# Fitting a nanobody to the helices of an ester cyclase

A lone arginine stood out on the target, an ester cyclase from Halobacteria. It was the only positively charged residue in a site of acidic side chains and small hydrophobic patches, spread over two helices, nearby loops and a strand.

Target sequence: MVTIGDENKELVRRVNDGLNEQSREVFAALHADDVVVHDGSEEIRGIDAALEHESELWTAFPDIHHTLETVLADGDEVAYRFTATGTHEGPFHGVPPTGRAFEITGHGSVRIEDGELAEVWLDYDALGMLRQLGVVDSPSE

Starting nanobody: QVQLVESGGGLVQAGGSLRLSCAASGSIDGIVAMGWYRQAPGKQRELVAAIRFVGYIRYADSVKGRFTLSRDNAKNTVYLQMNSLKPEDTAVYYCNVALFGSYWGQGTQVTVSS

This is the structural model for those sequences.
């Protein structure tokens, strides 16, 4: 029999697939209307705001790709480690495209209610990304 | 590998009704949503109505109370009943199937004359 943990891990994998396909429709199907996303210390509330946030990333990094490395489930929560890559081809937070690529790692977790992601926590190597894009100076040679 | 068959568009007077249908076939195991989006000239494609596979339905605010999305019991077919149509509803309506990514129909024109 498939466990609840197995189902919840598969849901996260389906969300990741939808993100890599840049599908608004898969994203909207798999998140609650009132989803809350914690992008580090920033809080994004509601499916429309979450989609706008993702759309900004897809515009800035048209080839963005997330690879799930480790996926663990316990009850209604799933935690995962990922690697993200992309090339800076569009405007990002007021920074014109640099043409530079990034590769970073991060972690996230989600709380699942009624087969949908209700709350998402993301923490990733944002400083490393900005250094690789040339937006901030590297602290060493 | 996913095939979508749309029907039901056309020309109708304001206040009238149309019913759209979309049948999905092919490699469709694992659909997470089906529904309708629309695009008017010069505008972005927008959600009209979508149903999650387990029955939860989302509607755009502009169509709530006038449009009804329903699912055929045989599965993989959705219907959009559009009542009290307004000229603002004029658009190309696209069927969408959300699987691991998005699959789109060819689109059907709905024109509502005043």
């Amino acid at each position: 029999m498939v466990t609840i943990g197995d189902e919840n891990k598969e849901l996260v994998r389906r969300v990741n697939d939808g993100l890599n396909e840049q599908s608004r429709e898969v994203f909207a199907a798999l998140h609650a209307d009132d989803v809350v996303v914690h992008d580090g210390s920033e809080e994004i509330r509601g499916i429309d705001a979450a989609l706008e946030h993702e759309s900004e990333l897809w515009t800035a990094f048209p080839d963005i790709h997330h690879t799930l490395e480790t996926v663990l489930a316990d009850g209604d929560e799933v935690a995962y480690r990922f690697t993200a890559t992309g090339t800076h081809e569009g405007p990002f937070h007021g920074v014109p495209p640099t043409g530079r690529a990034f590769e970073i790692t991060g972690h996230g977790s989600v709380r699942i209610e009624d087969g949908e992601l209700a709350e998402v926590w993301l923490d990733y190597d944002a400083l490393g990304m900005l250094r690789q894009l040339g937006v901030v100076d590297s602290p060493s040679e | 590998q996913v095939q979508l068959v749309e029907s039901g568009g056309g020309l109708v007077q304001a206040g009238g009704s149309l019913r759209l249908s979309c049948a999905a076939s092919g490699s469709i195991d694992g659909i997470v949503a089906m529904g309708w989006y629309r695009q008017a000239p010069g505008k972005q494609r927008e959600l009209v109505a979508a149903i999650r596979f387990v029955g939860y339905i989302r509607y755009a605010d502009s169509v709530k109370g006038r449009f009804t999305l329903s699912r055929d019991n045989a599965k993989n077919t959705v219907y959009l009943q559009m009542n009290s149509l307004k000229p603002e509803d004029t658009a190309v309506y696209y069927c969408n199937v959300a699987l691991f990514g998005s699959y789109w129909g060819q689109g059907t024109q709905v024109t509502v004359s005043s």

All structures and binding outcomes here were estimated by computation, and none was measured. Residues are numbered sequentially along each chain, without an antibody numbering scheme.

That arginine, R14, began with hydrogen bonds to the backbone of the binder's G30 and L99. The binder's CDR2 loop formed salt bridges from R52 to the target's E116 and from R58 to D33, while CDR3 lay against the target's E25 and V26. Each design added replacements to the running best and was compared with it.

## CDR2 and its neighbours

The sequence containing Y56H was predicted to bind more tightly than the start. The tyrosine at this CDR2 position had hydrogen-bonded to the target's D33, whereas histidine bonded to E116. The shorter ring may have been better placed to reach an acidic partner. This became the running best.

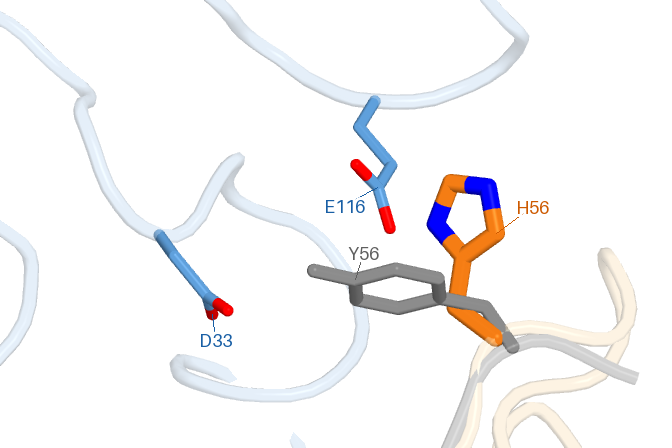
Y56H beside the target's D33 and E116, with the old side chain in gray, the new one in orange and target residues in blue. Throughout, dashed lines are the polar contacts of just the one model drawn; the text goes by what most predictions agree on, which may be fewer bonds.

Incorporating V54L + A98L gave a large boost in predicted affinity. In CDR2, V54 had only grazed the target's D114 to E116, but leucine packed against E7. In CDR3, L98 kept alanine's partners, E25 and V26, with more hydrocarbon to offer them.

The pose also shifted. The binder's F53 gained packing on E10 and L11, and R52 bonded to the backbone of D114, while V32 and R52 left A29 and framework residue Y37 left E25. Neither leucine could be credited alone, and both were carried forward.

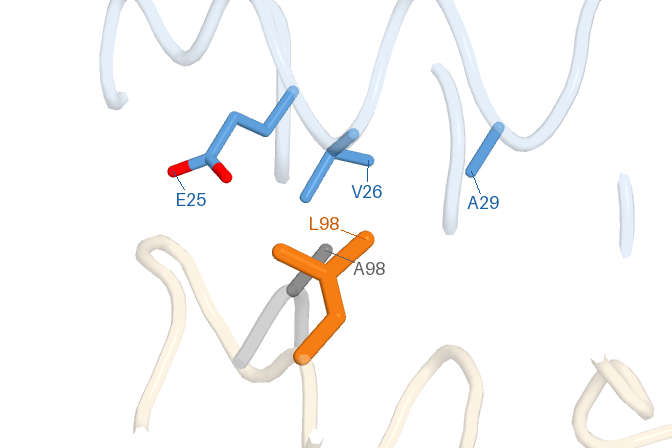
A98L with the target's E25, V26 and A29.

With F53N + L54Y in place, the target was engaged far worse in the model than by the running best, and no reliable pose emerged. F53 had covered the target's L11 and L30 along with E10 and R14, whose hydrocarbon stems can support an aromatic ring. A small polar asparagine was probably a poor substitute, and tyrosine may have been awkward where L54 met E7.

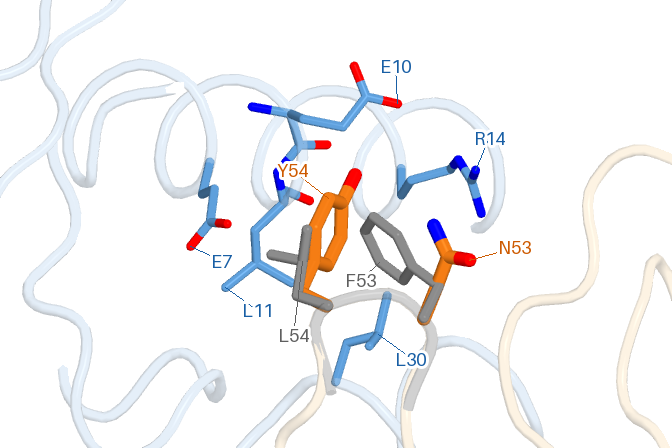
F53N + L54Y laid onto the earlier design's pose, near the target's E7, E10, L11, R14 and L30.

In this binder, G30D + F53Y + L54A + L98Y sharply reduced predicted binding and left the pose uncertain. The replacements put a charge on a CDR1 glycine that had brushed the target's R14, added a hydroxyl to the ring over L11, shortened the side chain against E7 and enlarged the one on E25 and V26. Any of them could have been responsible.

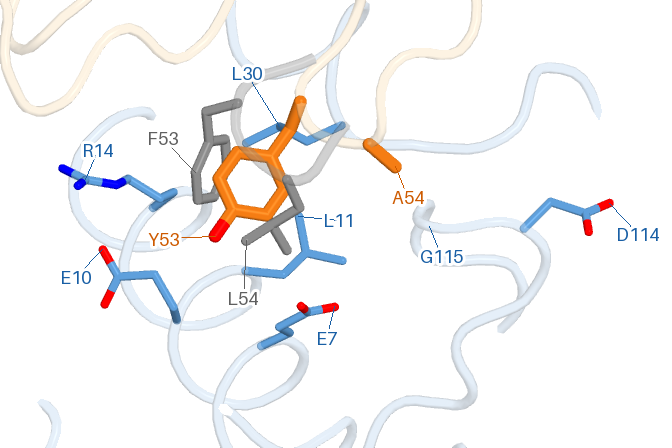
F53Y + L54A amid the target's E7, E10, L11, R14, L30, D114 and G115.

## CDR1, CDR3 and the helical face

The model suggested that V32A made little difference to recognition of the target. This CDR1 valine had packed on the target's V26 and L30, and alanine retained only V26. Meanwhile the binder's L54 picked up L11 and G115, and the backbone of L99 bonded to R14, perhaps offsetting the loss. The running best kept its valine.

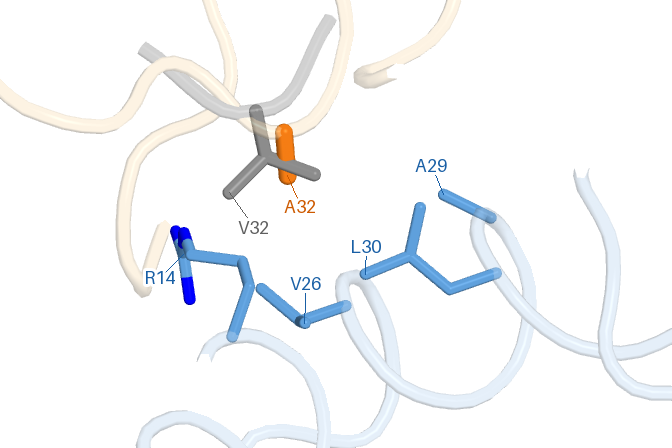
V32A near the target's R14, V26, A29 and L30.

L98H + S102K was a probable impairment, and a large one, with no dependable model of the complex. In CDR3, L98 had rested on the target's E25 and V26, while S102 hydrogen-bonded to E25 through both side chain and backbone. Lysine might seem a natural partner for glutamate, but it could not be assumed to reproduce serine's short-range geometry. Histidine also brought polarity to a hydrophobic contact.

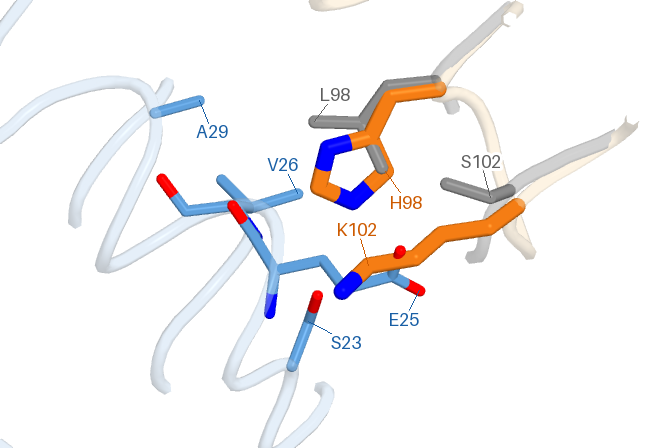
L98H + S102K overlaid on the earlier design's pose, beside the target's S23, E25, V26 and A29.

The sequence containing R52I + H56Y + L98I + F100Y was predicted to bind more loosely. Isoleucine at 52 packed on the target's G115 and E116 but gave up arginine's salt bridge and its bond to the D114 backbone. Y56 stayed on D114 and G115, where histidine had settled, and I98 stayed on E25 and V26.

In CDR3, F100 had lain across the target's D17, G18 and E21. Tyrosine traded G18 for R14 and kept the backbone bond to S23. The binder's S102 also lost its bonds to E25, so weakened polar anchoring was one plausible cause.

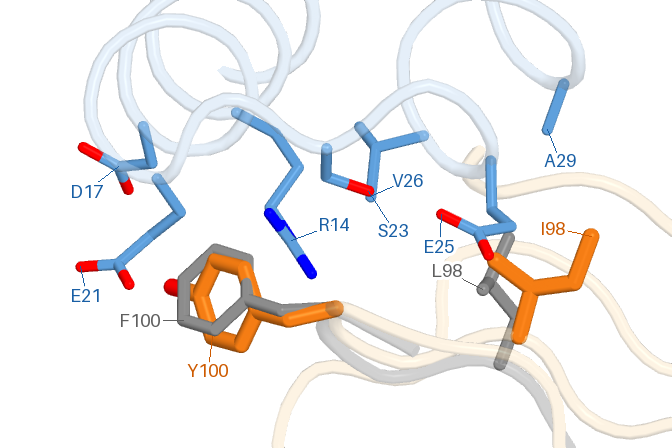
F100Y + L98I with the target's R14, D17, E21, S23, E25, V26 and A29.

Incorporating only H56Y + F100Y also reduced predicted affinity. Y56 still packed on the target's D114 and G115, and Y100 kept phenylalanine's contacts with D17, G18, E21 and S23. The contacts therefore did not explain the decline.

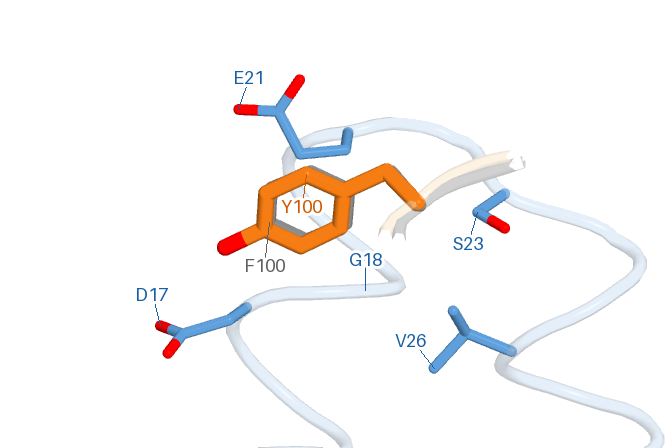
F100Y beside the target's D17, G18, E21, S23 and V26.

With L98Y + F100W in place, modelled engagement was far worse than for the running best, and the binder could not be placed with confidence. Both replacements enlarged CDR3 side chains already in contact with the target, one on E25 and V26 and the other on D17, G18 and E21. Crowding was a reasonable guess. Both designs containing L98Y had now fared badly, though neither tested it alone.

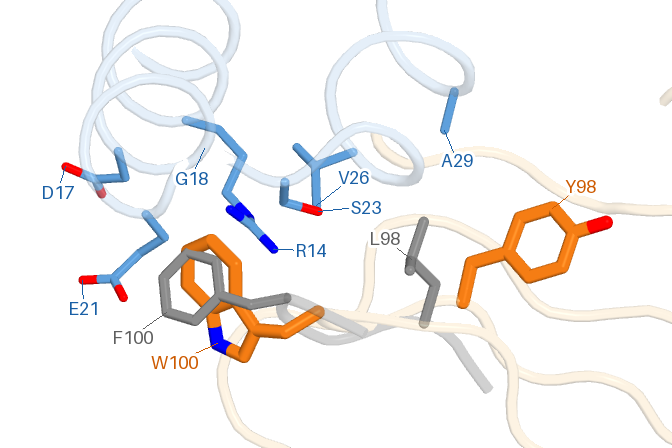
F100W + L98Y among the target's R14, D17, G18, E21, S23, V26 and A29.

## From the L11 patch to the acidic rim

In this binder, F53V alone greatly reduced computed binding. Phenylalanine had packed on the target's E10, L11, R14 and L30, while valine only skimmed the last three. The neighbouring L54 gained contact with L11, but that did not make up the difference. Hydrophobic character was apparently insufficient without the ring's reach and breadth.

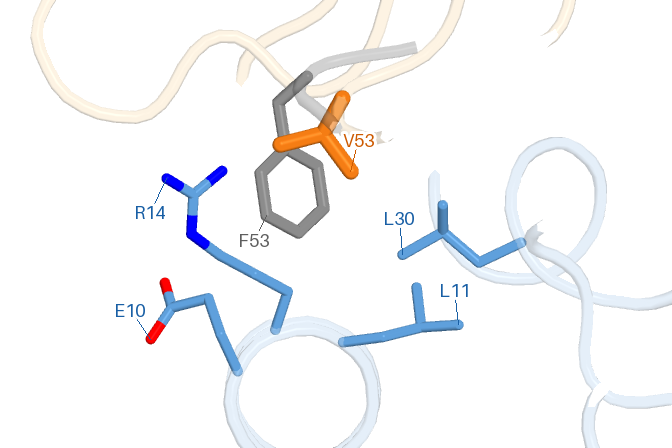
F53V facing the target's E10, L11, R14 and L30.

The model suggested that R52K + H56Y + G101E + S102N left recognition about the same. Lysine preserved the salt bridge to the target's E116 and hydrogen-bonded to the backbone of A29 instead of D114. Y56 again lay on D114 and G115. In CDR3, E101 made no lasting contact where glycine had grazed E25, and N102 gave up serine's bonds to that residue.

Those bonds thus seemed dispensable in this combination. The tolerance of H56Y also cast suspicion on F100Y in the earlier pair, although compensation here was possible. None of these replacements was adopted.

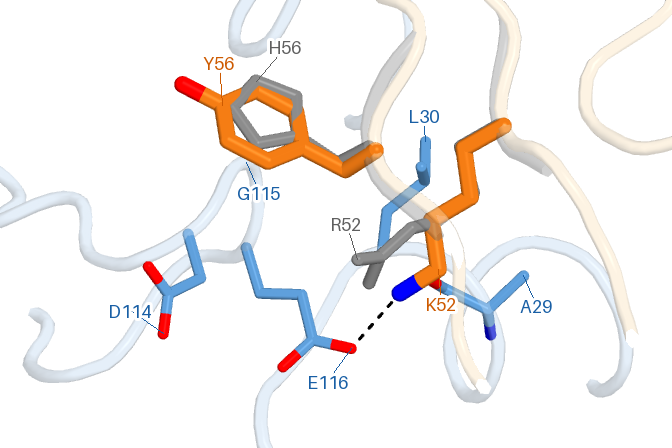
R52K + H56Y near the target's A29, L30, D114, G115 and E116.

F53N by itself was a probable impairment, again a large one, and yielded no trustworthy pose. Removing the ring from the target's E10, L11, R14 and L30 was enough to account for the earlier F53N + L54Y result, leaving the effect of L54Y unknown.

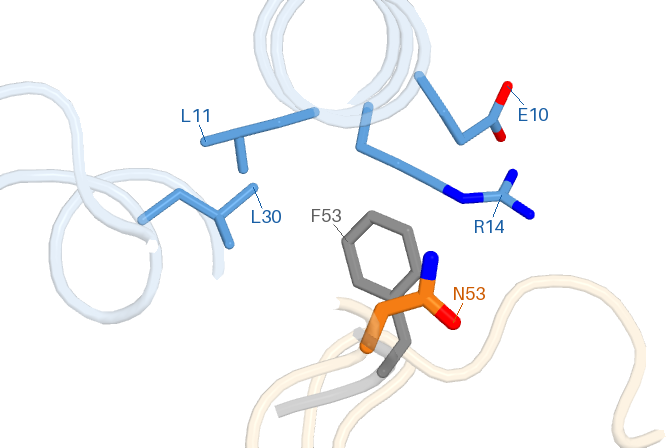
F53N with the target's E10, L11, R14 and L30.

The sequence containing V32A + R52K + R58K + L99I was predicted to bind more tightly. A32 again kept the target's V26 and released L30. K52 held the E116 salt bridge and exchanged the D114 bond for packing and a backbone bond at A29, while K58 maintained arginine's salt bridge to D33.

In CDR3, L99 had only brushed V26, whereas I99 bonded to R14 through its backbone. The binder's L54 also gained L11. Both of those contacts had appeared with V32A alone without a benefit, so the gain could not be pinned on one replacement. All four entered the running best.

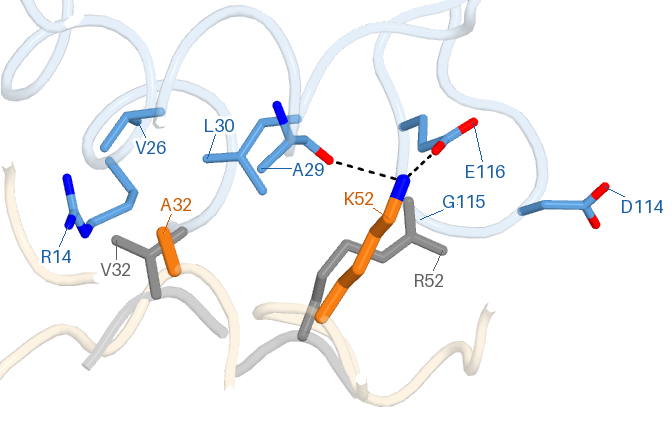
R52K + V32A with the target's R14, V26, A29, L30, D114, G115 and E116.

Incorporating L54P + I99N cut predicted affinity steeply, and no convincing pose remained. L54 had been packing on the target's E7, L11 and G115. Proline would shrink that contact and constrain the backbone next to F53. Asparagine could in principle keep the backbone bond from position 99 to R14, but might have altered the loop presenting it. The running best stood.

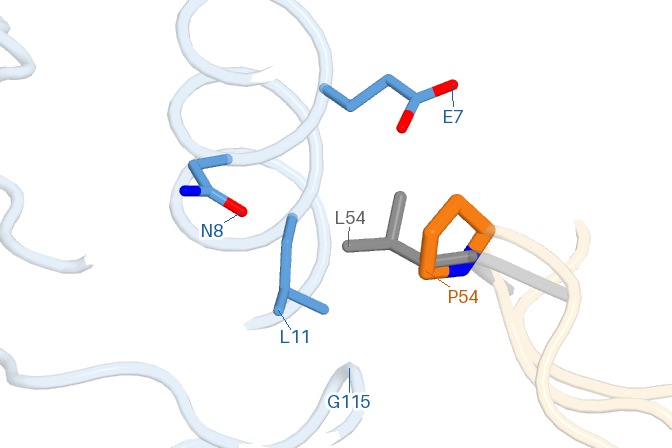
L54P near the target's E7, N8, L11 and G115.

With K52H + F53N in place, the target was engaged far worse in the prediction than by the running best, again without a settled pose. Histidine, shorter and usually uncharged, was unlikely to match lysine's salt bridge to the target's E116. However, F53N removed the ring from E10, L11 and R14 and had already been severely damaging alone, so little could be concluded about K52H.

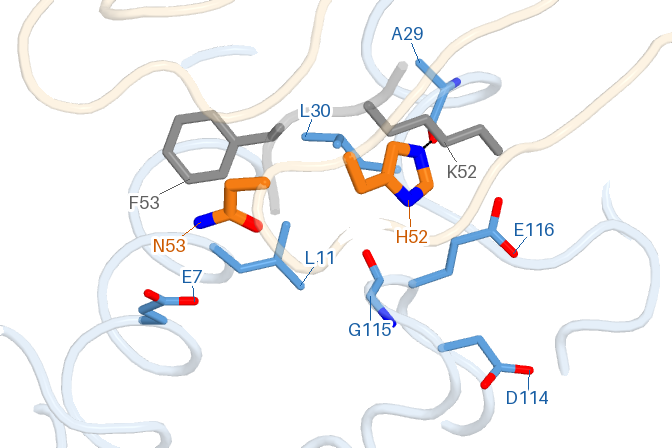
K52H + F53N amid the target's E7, L11, A29, L30, D114, G115 and E116.

## The whole interface

The best design overall carried V32A + R52K + V54L + Y56H + R58K + A98L + L99I. It was predicted to bind far better than the start, with a confidently modelled interface.

Final nanobody: QVQLVESGGGLVQAGGSLRLSCAASGSIDGIAAMGWYRQAPGKQRELVAAIKFLGHIKYADSVKGRFTLSRDNAKNTVYLQMNSLKPEDTAVYYCNVLIFGSYWGQGTQVTVSS

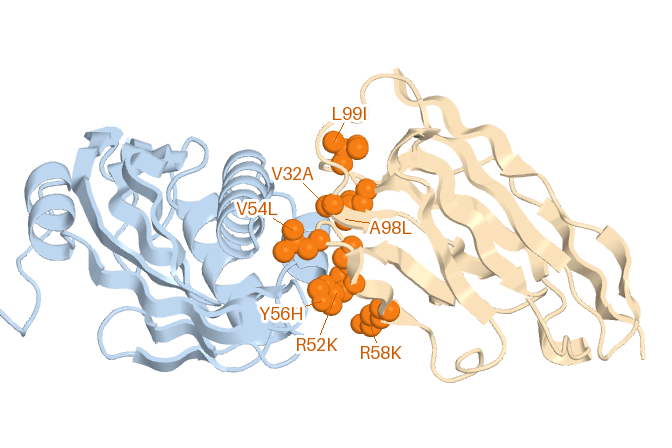
The final complex, with the target in pale blue, the binder in pale orange and side chains that differ from the start as orange spheres.

The predictions favored a hydrophobic core flanked by positive charges. The clearest requirement was the binder's F53, spread over the target's E10, L11 and R14. Leucines suited position 54, against E7 and L11, and position 98, against E25 and V26, while F100 covered D17, G18 and E21. Arginine or lysine at 52 and 58 answered E116 and D33, histidine suited 56, and position 32 could be small. The target's R14 took hydrogen bonds from the binder's backbone at 30 and 99.

Above all, the predictions argued against small or polar side chains at 53. More tentatively, since these came only in combinations, they disfavored rings at 98, anything larger than phenylalanine at 100, proline at 54 and loss of the positive charge at 52.